Biochemist: How does our starting antibody Fv sit on its target, a MoaD/ThiS family protein from Alphaproteobacteria?

The Fv is: VH: QVQLQESGPGLVKPSETLSLTCTVSGFSSGGYEDHWVRQAPGKGLEWLGVIYNTGETRYNTPFTSRLTISVDTSKNQFSLKLSSVTAADTAVYYCAREDFHDTFHWGQGTLVTVSS VL: EIVLTQSPDFQSVTPKEKVTITCRASQSVGSNLHWYQQKPDQSPKLLIKHASELQSGIPSRFSGSGSGTDFTLTINSLEAEDAATYYCQQLQGLPKTFGQGTKLEIK

The target is: MRSEQIPDAAPAVVARLPGLLVDLFPGAPRRVEVTAETVGQMIEALDARWPGMRDRLCDSRPAIRKHINVFVDGERATLETRLPPGQEVFILTAISGG

Co-folded model of the target and the binder:
């Protein structure tokens, strides 16, 4: 090989954003790579890049708003849910029926 | 699974308001967003706007002064009103529901003709 | 506004041949691009989601590739029922735009 492809630091997690967030925050992609060890850290990282996202996802307690669900491996998560490297995290406006 | 059906008058006079309703049946989780798309005869697809689960709306720029999208969650319906229509608004109108996997579920479409 | 430009606008194609349709975005859409097939008097049918994700029930001769601004829909070994108009759609920015369409006809 003419050059070594050294991997960038492995993405910590991949957030899957609902269409509403992408539409409200110009430039936000539907799949966002962020460094985070918990859901709470993921949301803080999203807010740091697109100010106002935390307010859309969390209330002031803080807790994830009751109309927002965060899913990790098909299970509903909380702000304290840990995220292994490479974890895909789904952010929805409601619980999936499926 | 999810099915959408457009309904409303097929003929609208110029300067009047085009009004359509999309009735959604089948299971939908609350993680959806509802869209209107139209297609003039022999032409491409044109996105009109969206209404989110929160009730917020966003409209394509040419339509911001004429378009209203609304929802009636008790009837599982959402609606389109397009005011001050001209012949240029003649099209097949599609409703679509975007699910949480970013998949559009399309209605069958309804032709609305704007003619005197 | 993100403009999607498809190429070609029209193509007359022999069965069994490979067909390539391109979609170029005026600014990056990441992977937020879908491909649709539309036959006369029908609603659009989703073929490829997120640039490369083949949808359930869609024949494996269809595939999608690309990211950012340049995307390709490929039909390997075209079949007669593939005669249709094909559209790309971006979901990255408002307004949600479609390409102008590519009409495929069978020779």
């Amino acid at each position: 090989m003419r050059s070594e492809q050294i991997p960038d630091a492995a993405p910590a997690v991949v957030a899957r954003l609902p269409g509403l967030l992408v539409d409200l925050f110009p430039g936000a992609p539907r799949r966002v790579e962020v460094t985070a060890e918990t859901v709470g850290q993921m949301i803080e990282a999203l807010d740091a890049r697109w100010p106002g996202m935390r307010d859309r996802l969390c209330d002031s307690r803080p807790a994830i708003r009751k109309h927002i669900n965060v899913f990790v491996d098909g299970e509903r998560a909380t702000l304290e849910t840990r995220l292994p490297p490479g974890q895909e995290v789904f952010i929805l406006t409601a619980i999936s029926g499926g | 699974q999810v099915q959408l059906q457009e309904s409303g008058p097929g003929l609208v006079k110029p300067s009047e308001t085009l009004s359509l309703t999309c009735t959604v049946s089948g299971f939908s989780s609350g993680g959806y967003e509802d869209h209107w798309v139209r297609q003039a005869p022999g032409k491409g697809l044109e996105w009109l706007g969206v209404i989110y689960n929160t009730g917020e709306t966003r409209y394509n720029t040419p339509f911001t002064s004429r378009l209203t999208i609304s929802v009636d969650t008790s009837k599982n319906q959402f609606s389109l009103k397009l005011s001050s229509v001209t012949a240029a608004d003649t099209a097949v109108y599609y409703c679509a529901r975007e699910d949480f996997h970013d998949t559009f579920h399309w209605g069958q479409g309804t032709l609305v003709t704007v003619s005197s | 506004e993100i403009v999607l430009t498809q190429s070609p606008d029209f193509q007359s194609v022999t069965p069994k041949e490979k067909v390539t349709i391109t979609c170029r975005a005026s600014q990056s859409v990441g992977s937020n691009l879908h491909w649709y097939q539309q036959k006369p008097d029908q609603s659009p049918k989703l073929l490829i989601k997120h640039a490369s994700e083949l949808q359930s029930g869609i024949p494996s001769r269809f595939s999608g590739s690309g990211s950012g601004t340049d995307f390709t829909l490929t039909i390997n070994s075209l079949e007669a029922e593939d005669a249709a108009t094909y559209y790309c759609q971006q979901l990255q920015g408002l307004p949600k735009t479609f390409g102008q369409g590519t009409k495929l006809e069978i020779k």

Structural biologist: All structures and outcomes here are computed, so they are plausible but untested. H: and L: mark the binder's heavy and light chains, target residues have no prefix, and numbering runs sequentially along each chain.

H:Glu33 hydrogen-bonds to the backbone of Gly19 and Leu20 in a short target helix, where H:Tyr52, L:Leu94 and L:Lys96 gather around Asp23. In the following loop, Arg30 forms salt bridges with H:Glu98 and H:Asp102. H:Phe100 and H:Asn53 rest on a strand, at Leu92 and Thr93 respectively.

Biochemist: What does H:Asn53His do?

Structural biologist: This CDR-H2 asparagine lies against Thr93 and hydrogen-bonds to it. The mutation is computed to be neutral, so the starting design remains our baseline. Histidine keeps the packing without the bond, suggesting that the bond contributes little.

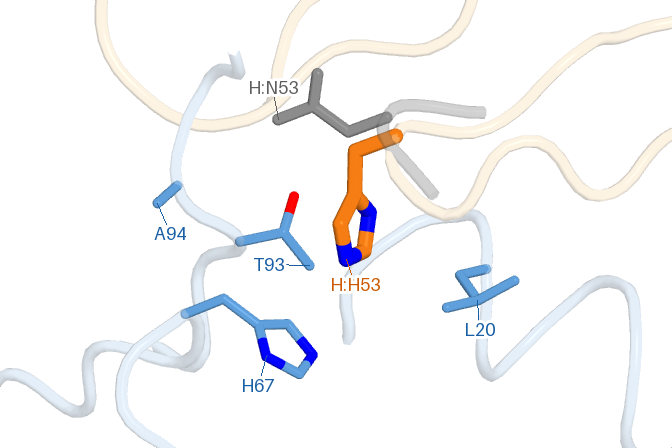
H:Asn53His near Leu20, His67, Thr93 and Ala94, with the old side chain gray, the new one orange and target residues blue. The close-ups each come from a single predicted structure, whose polar contacts are dashed; a bond that most other predictions lack is treated as absent in the text.

Biochemist: And H:Ser29Tyr?

Structural biologist: The serine, in CDR-H1, has no lasting contact with the target. The variant comes out level with the baseline. Tyrosine finds no partner either, so its ring apparently goes unused.

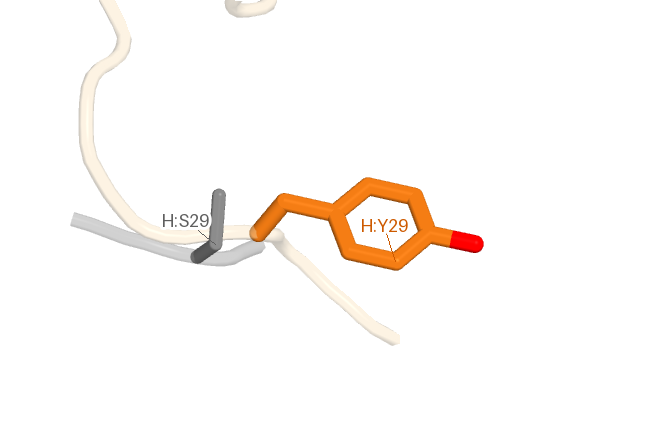
H:Ser29Tyr, with no target residue near enough to draw.

Biochemist: What about H:Gly30Ile + H:Glu56Asp?

Structural biologist: The CDR-H1 glycine grazes Thr93, and the CDR-H2 glutamate forms a salt bridge with Arg56. The pair is computed to be unfavorable, with no reliable placement on the target. Isoleucine may restrict the loop, or the shorter aspartate may struggle to reach Arg56, but their effects cannot be separated.

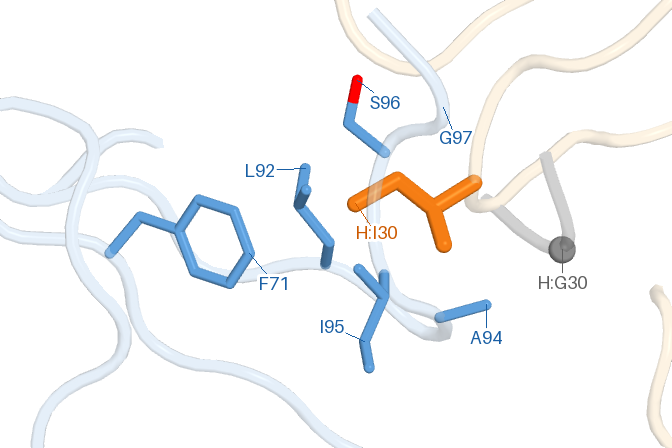
H:Gly30Ile overlaid on the baseline pose, near Phe71, Leu92, Ala94 and Ile95.

Biochemist: How does L:Lys96Trp fare?

Structural biologist: This CDR-L3 lysine makes a salt bridge with Asp23 but also sits near the similarly charged Arg30. Tryptophan is computed to be strongly unfavorable, and the pose becomes uncertain. Losing the bridge and adding bulk probably outweigh any relief from repulsion.

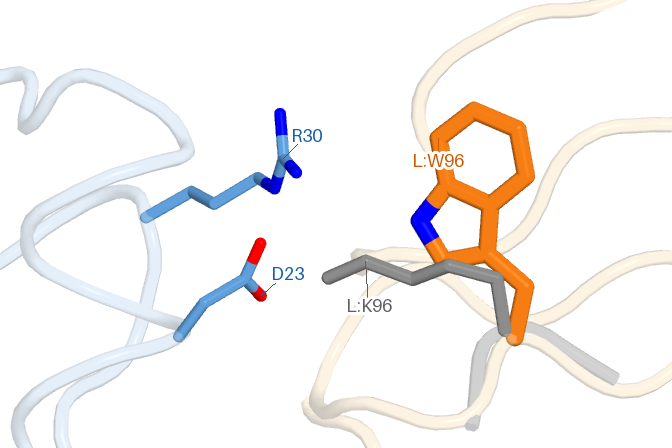
L:Lys96Trp overlaid on the baseline pose, beside Asp23 and Arg30.

Biochemist: What happens with H:Tyr32Ser?

Structural biologist: The CDR-H1 tyrosine only brushes Thr93, and replacing it is computed to make little difference. Serine brushes the same residue, while H:Asn53 gains a hydrogen bond to the Ala94 backbone. The ring seems dispensable in this setting.

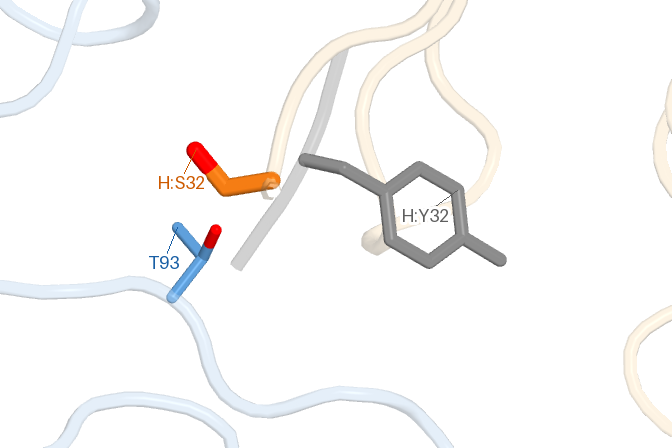
H:Tyr32Ser beside Thr93.

Biochemist: And H:Ser29Met?

Structural biologist: Again we start from a serine with no steady partner, and the computed effect is neutral. Methionine does reach Leu92, but that contact may be too peripheral to repay the cost of ordering a flexible side chain.

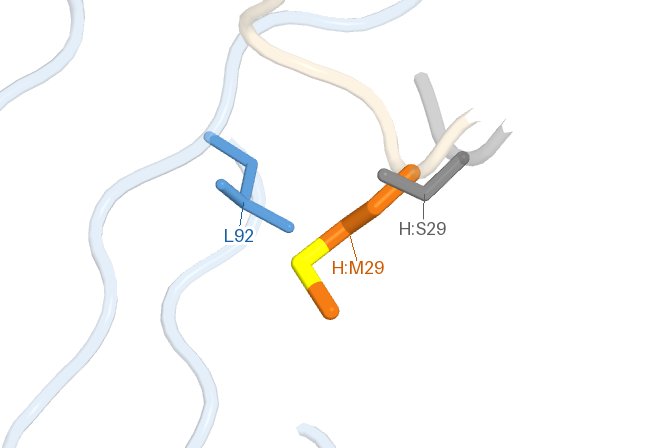
H:Ser29Met near Leu92, with the baseline overlaid on the variant's pose.

Biochemist: What does H:Tyr52Glu do?

Structural biologist: This CDR-H2 tyrosine lies across Leu20 and Asp23 and hydrogen-bonds to the latter. Glutamate is computed to be highly unfavorable, leaving no trustworthy pose. It removes the ring and would put a negative charge beside Asp23, both likely penalties.

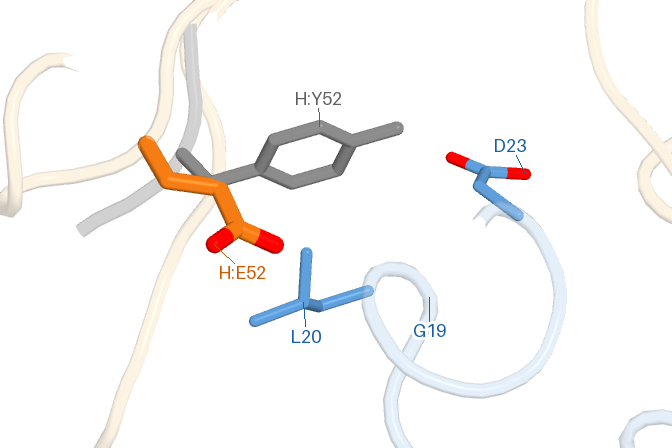
H:Tyr52Glu overlaid on the baseline pose, with Gly19, Leu20 and Asp23.

Biochemist: How about L:Leu91Tyr?

Structural biologist: The CDR-L3 leucine presses against Arg30 and hydrogen-bonds to it through its own backbone. The mutation is computed to be very unfavorable. No dependable new contacts emerge, but the larger ring plausibly crowds the space that holds the arginine.

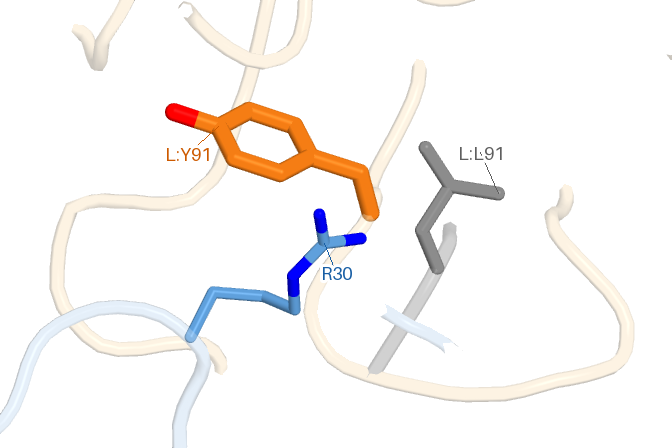
L:Leu91Tyr beside Arg30.

Biochemist: And L:Asn32Leu?

Structural biologist: This asparagine also touches Arg30, from CDR-L1. The variant is computed to be about equal to the baseline. Leucine makes no persistent contact, so the asparagine's packing appears to be worth little.

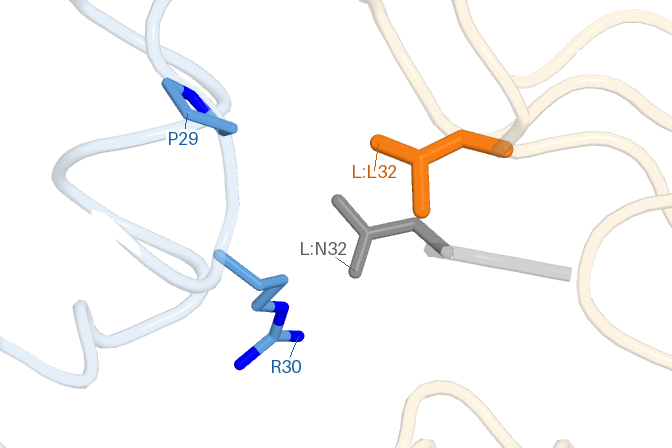
L:Asn32Leu near Pro29 and Arg30.

Biochemist: What comes of H:Glu33Thr + L:Lys96Tyr?

Structural biologist: The CDR-H1 glutamate rests on Gly19 and bonds to the backbone there and at Leu20, while the lysine pairs with Asp23. Together the mutations are computed to be strongly unfavorable, and the Fv cannot be placed with confidence. Both remove polar links to the helix. Since replacing the lysine alone with tryptophan is also very costly, the glutamate's share is unknown.

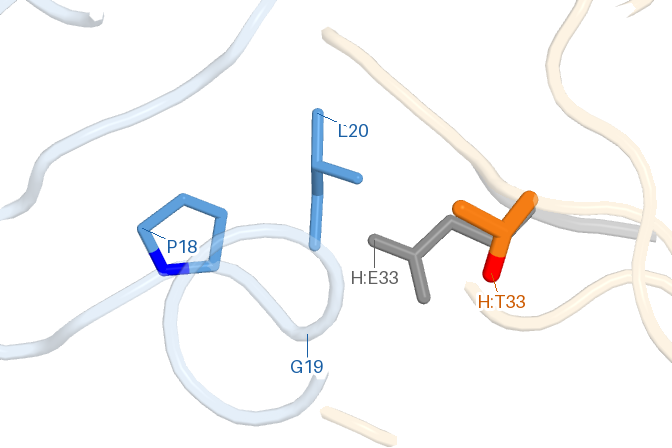
H:Glu33Thr overlaid on the baseline pose, near Pro18, Gly19 and Leu20.

Biochemist: What about H:Gly31Arg?

Structural biologist: This CDR-H1 glycine makes only glancing contact with Thr93. Arginine is computed to be unfavorable, with an unsettled pose. There may be too little room for a long side chain, or the loop may need glycine's flexibility.

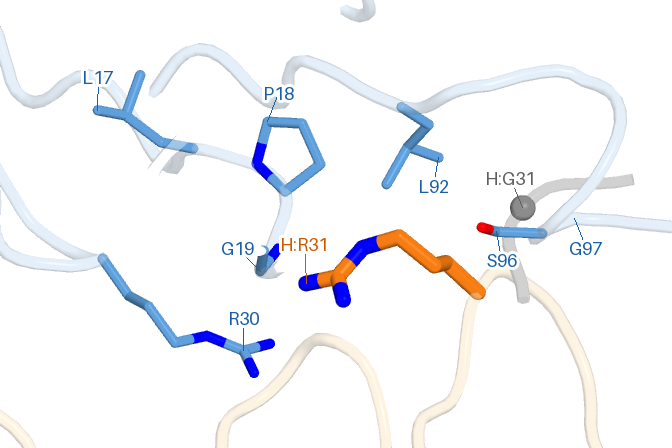
H:Gly31Arg with Pro18, Gly19, Arg30 and Leu92.

Biochemist: And H:Arg58Tyr?

Structural biologist: The arginine, in CDR-H2, just reaches Leu24. The change is computed to be neutral, so the baseline is still the starting design. Tyrosine has no stable contact, but there seems to be little to lose.

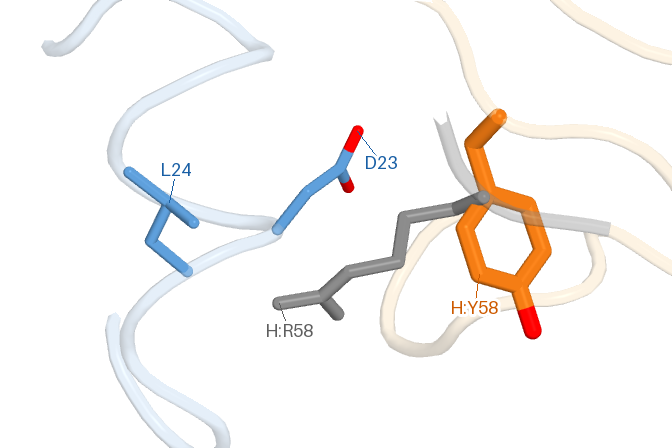
H:Arg58Tyr near Asp23 and Leu24.

Biochemist: How does L:Gly30His fare?

Structural biologist: This CDR-L1 glycine has no regular partner on the target. Histidine is computed to be favorable, and this variant becomes the baseline. Its ring settles against Pro29, while L:His50 in CDR-L2 gains packing and a hydrogen bond with Arg31. Flat rings sit well on proline, and this one may steady the light chain along that stretch.

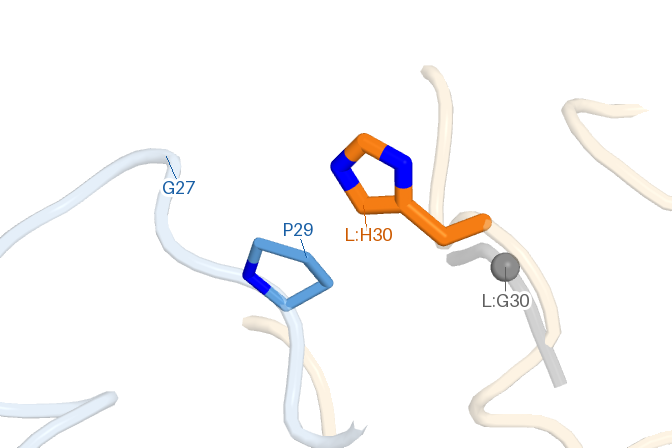
L:Gly30His beside Gly27 and Pro29.

Biochemist: What does H:Arg58Tyr do on this baseline?

Structural biologist: The arginine still only skims Leu24. This time the mutation is computed to be unfavorable, and it is not kept. Tyrosine again lacks a partner, while L:His30 gains a hydrogen bond to the Gly27 backbone. These contacts do not explain the decline.

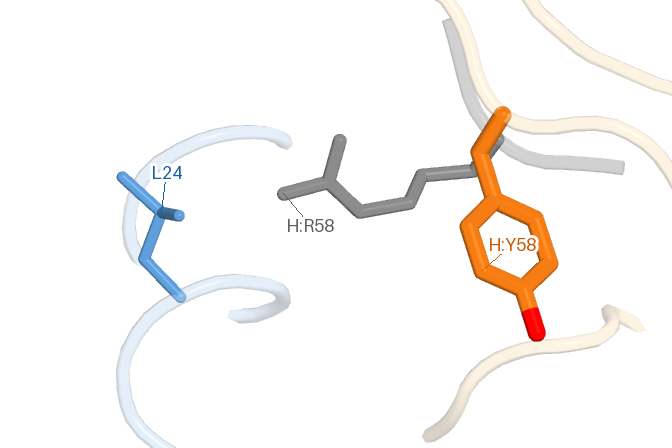
H:Arg58Tyr near Leu24.

Biochemist: What about H:Asn53Trp + H:His101Arg?

Structural biologist: In this baseline the asparagine hydrogen-bonds to the side chain and backbone of Thr93 and touches both Thr93 and Ile95. The CDR-H3 histidine leans on Phe90. The pair is computed to be favorable, and both are carried forward.

Tryptophan gives up those bonds but spans Leu20 and Thr93, arginine stays against Phe90, and L:His30 bonds to the Gly27 backbone. Burying nonpolar surface between helix and strand could explain the gain, though neither mutation is assessed alone.

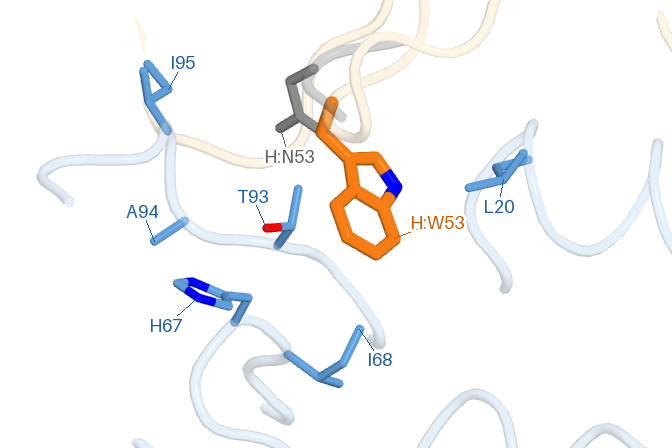
H:Asn53Trp among Leu20, His67, Ile68, Thr93 and Ile95.

Biochemist: And H:Tyr52Phe?

Structural biologist: The tyrosine still covers Leu20 and Asp23, with its hydroxyl bonded to the aspartate. Phenylalanine is computed to be strongly unfavorable, and no clear pose results. Only the hydroxyl is missing, which points to that hydrogen bond as an important anchor.

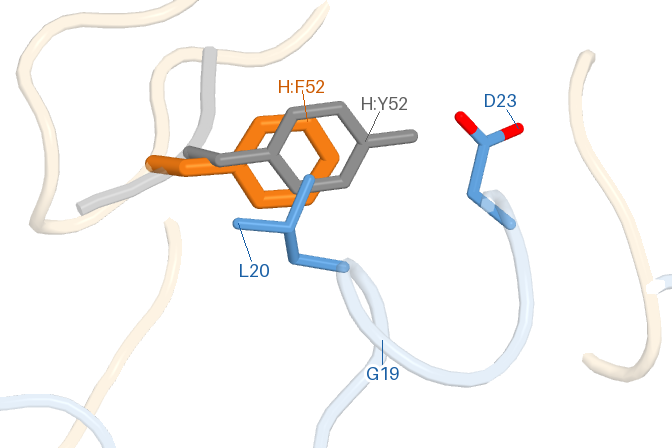
H:Tyr52Phe beside Gly19, Leu20 and Asp23.

Biochemist: What happens with L:Asn32Asp?

Structural biologist: The asparagine rests against Arg30. Aspartate is computed to be favorable and joins the baseline. It keeps that contact and adds a hydrogen bond to the Arg30 backbone, while L:Leu91 regains its packing against that arginine. A carboxylate is a good acceptor and should suit the positive neighborhood of Arg30 and Arg31. Leucine offers neither advantage, consistent with its neutral result.

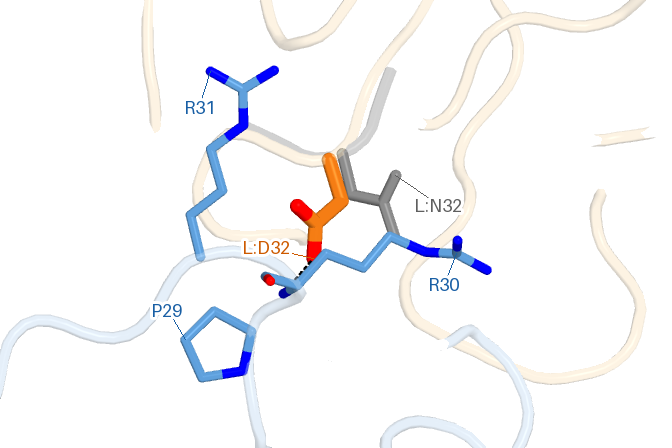
L:Asn32Asp with Pro29, Arg30 and Arg31.

Biochemist: How about H:Tyr52Ile?

Structural biologist: The tyrosine holds the same contacts with Leu20 and Asp23. Isoleucine is computed to be unfavorable by a wide margin, so tyrosine stays. The pose shifts, and isoleucine touches Leu20 and Thr93 but not Asp23. H:Trp53 reaches Ala94, and salt bridges join H:Arg58 to Asp23 and H:Asp102 to Arg16. However, H:Gly31 loses a backbone hydrogen bond with Thr93, and H:Glu33 lets go of Gly19. The new contacts apparently cannot replace the original arrangement, and all three substitutes for this tyrosine lack its hydroxyl.

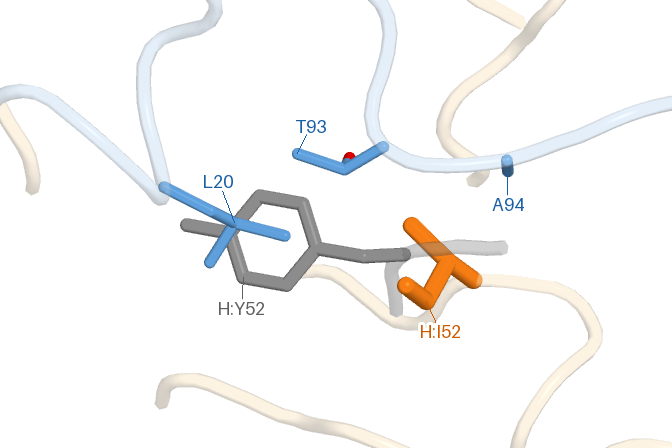
H:Tyr52Ile near Leu20, Thr93 and Ala94, with the baseline overlaid on the variant's pose.

Biochemist: Which design stands highest overall?

Structural biologist: The one carrying L:Gly30His + H:Asn53Trp + H:His101Arg + L:Asn32Asp. It is computed to be far more favorable than the start, with a confidently predicted interface.

Its sequence is: VH: QVQLQESGPGLVKPSETLSLTCTVSGFSSGGYEDHWVRQAPGKGLEWLGVIYWTGETRYNTPFTSRLTISVDTSKNQFSLKLSSVTAADTAVYYCAREDFRDTFHWGQGTLVTVSS VL: EIVLTQSPDFQSVTPKEKVTITCRASQSVHSDLHWYQQKPDQSPKLLIKHASELQSGIPSRFSGSGSGTDFTLTINSLEAEDAATYYCQQLQGLPKTFGQGTKLEIK

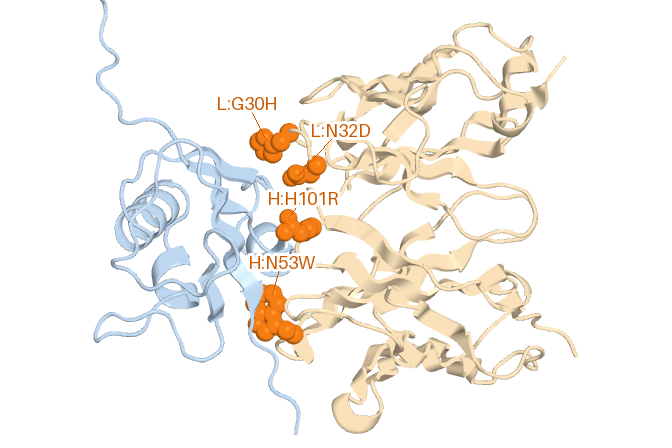
The whole final complex, with the target pale blue, the binder pale orange and side chains that differ from the start as orange spheres.

Biochemist: So what does this target want from a binder?

Structural biologist: At the helix, the predictions favor specific polar partners: tyrosine at H:52 and lysine at L:96 for Asp23, with H:Glu33 meeting the backbone of Gly19 and Leu20. Around Arg30 they favor acidic side chains, namely H:Glu98, H:Asp102 and L:Asp32, alongside leucine at L:91. Histidine at L:30 extends the interface over Gly27 and Pro29, while L:His50 and L:Glu53 engage Arg31.

The more nonpolar patch takes large side chains. In the best design, H:Trp53 covers Pro18, Leu20, Ile68 and Thr93, and H:Phe100 lies on Phe90 and Leu92. H:Arg101 also touches Phe90, despite the nearby positive charge of Arg16, though it and the tryptophan are supported only as a pair.

The predictions argue against losing the hydroxyl at H:52, putting bulky aromatics at L:91 or L:96, or placing arginine at H:31, where glycine bonds backbone to backbone with Thr93. They also favor keeping arginine over tyrosine at H:58 once L:His30 is present, and show no benefit from the larger side chains at H:29.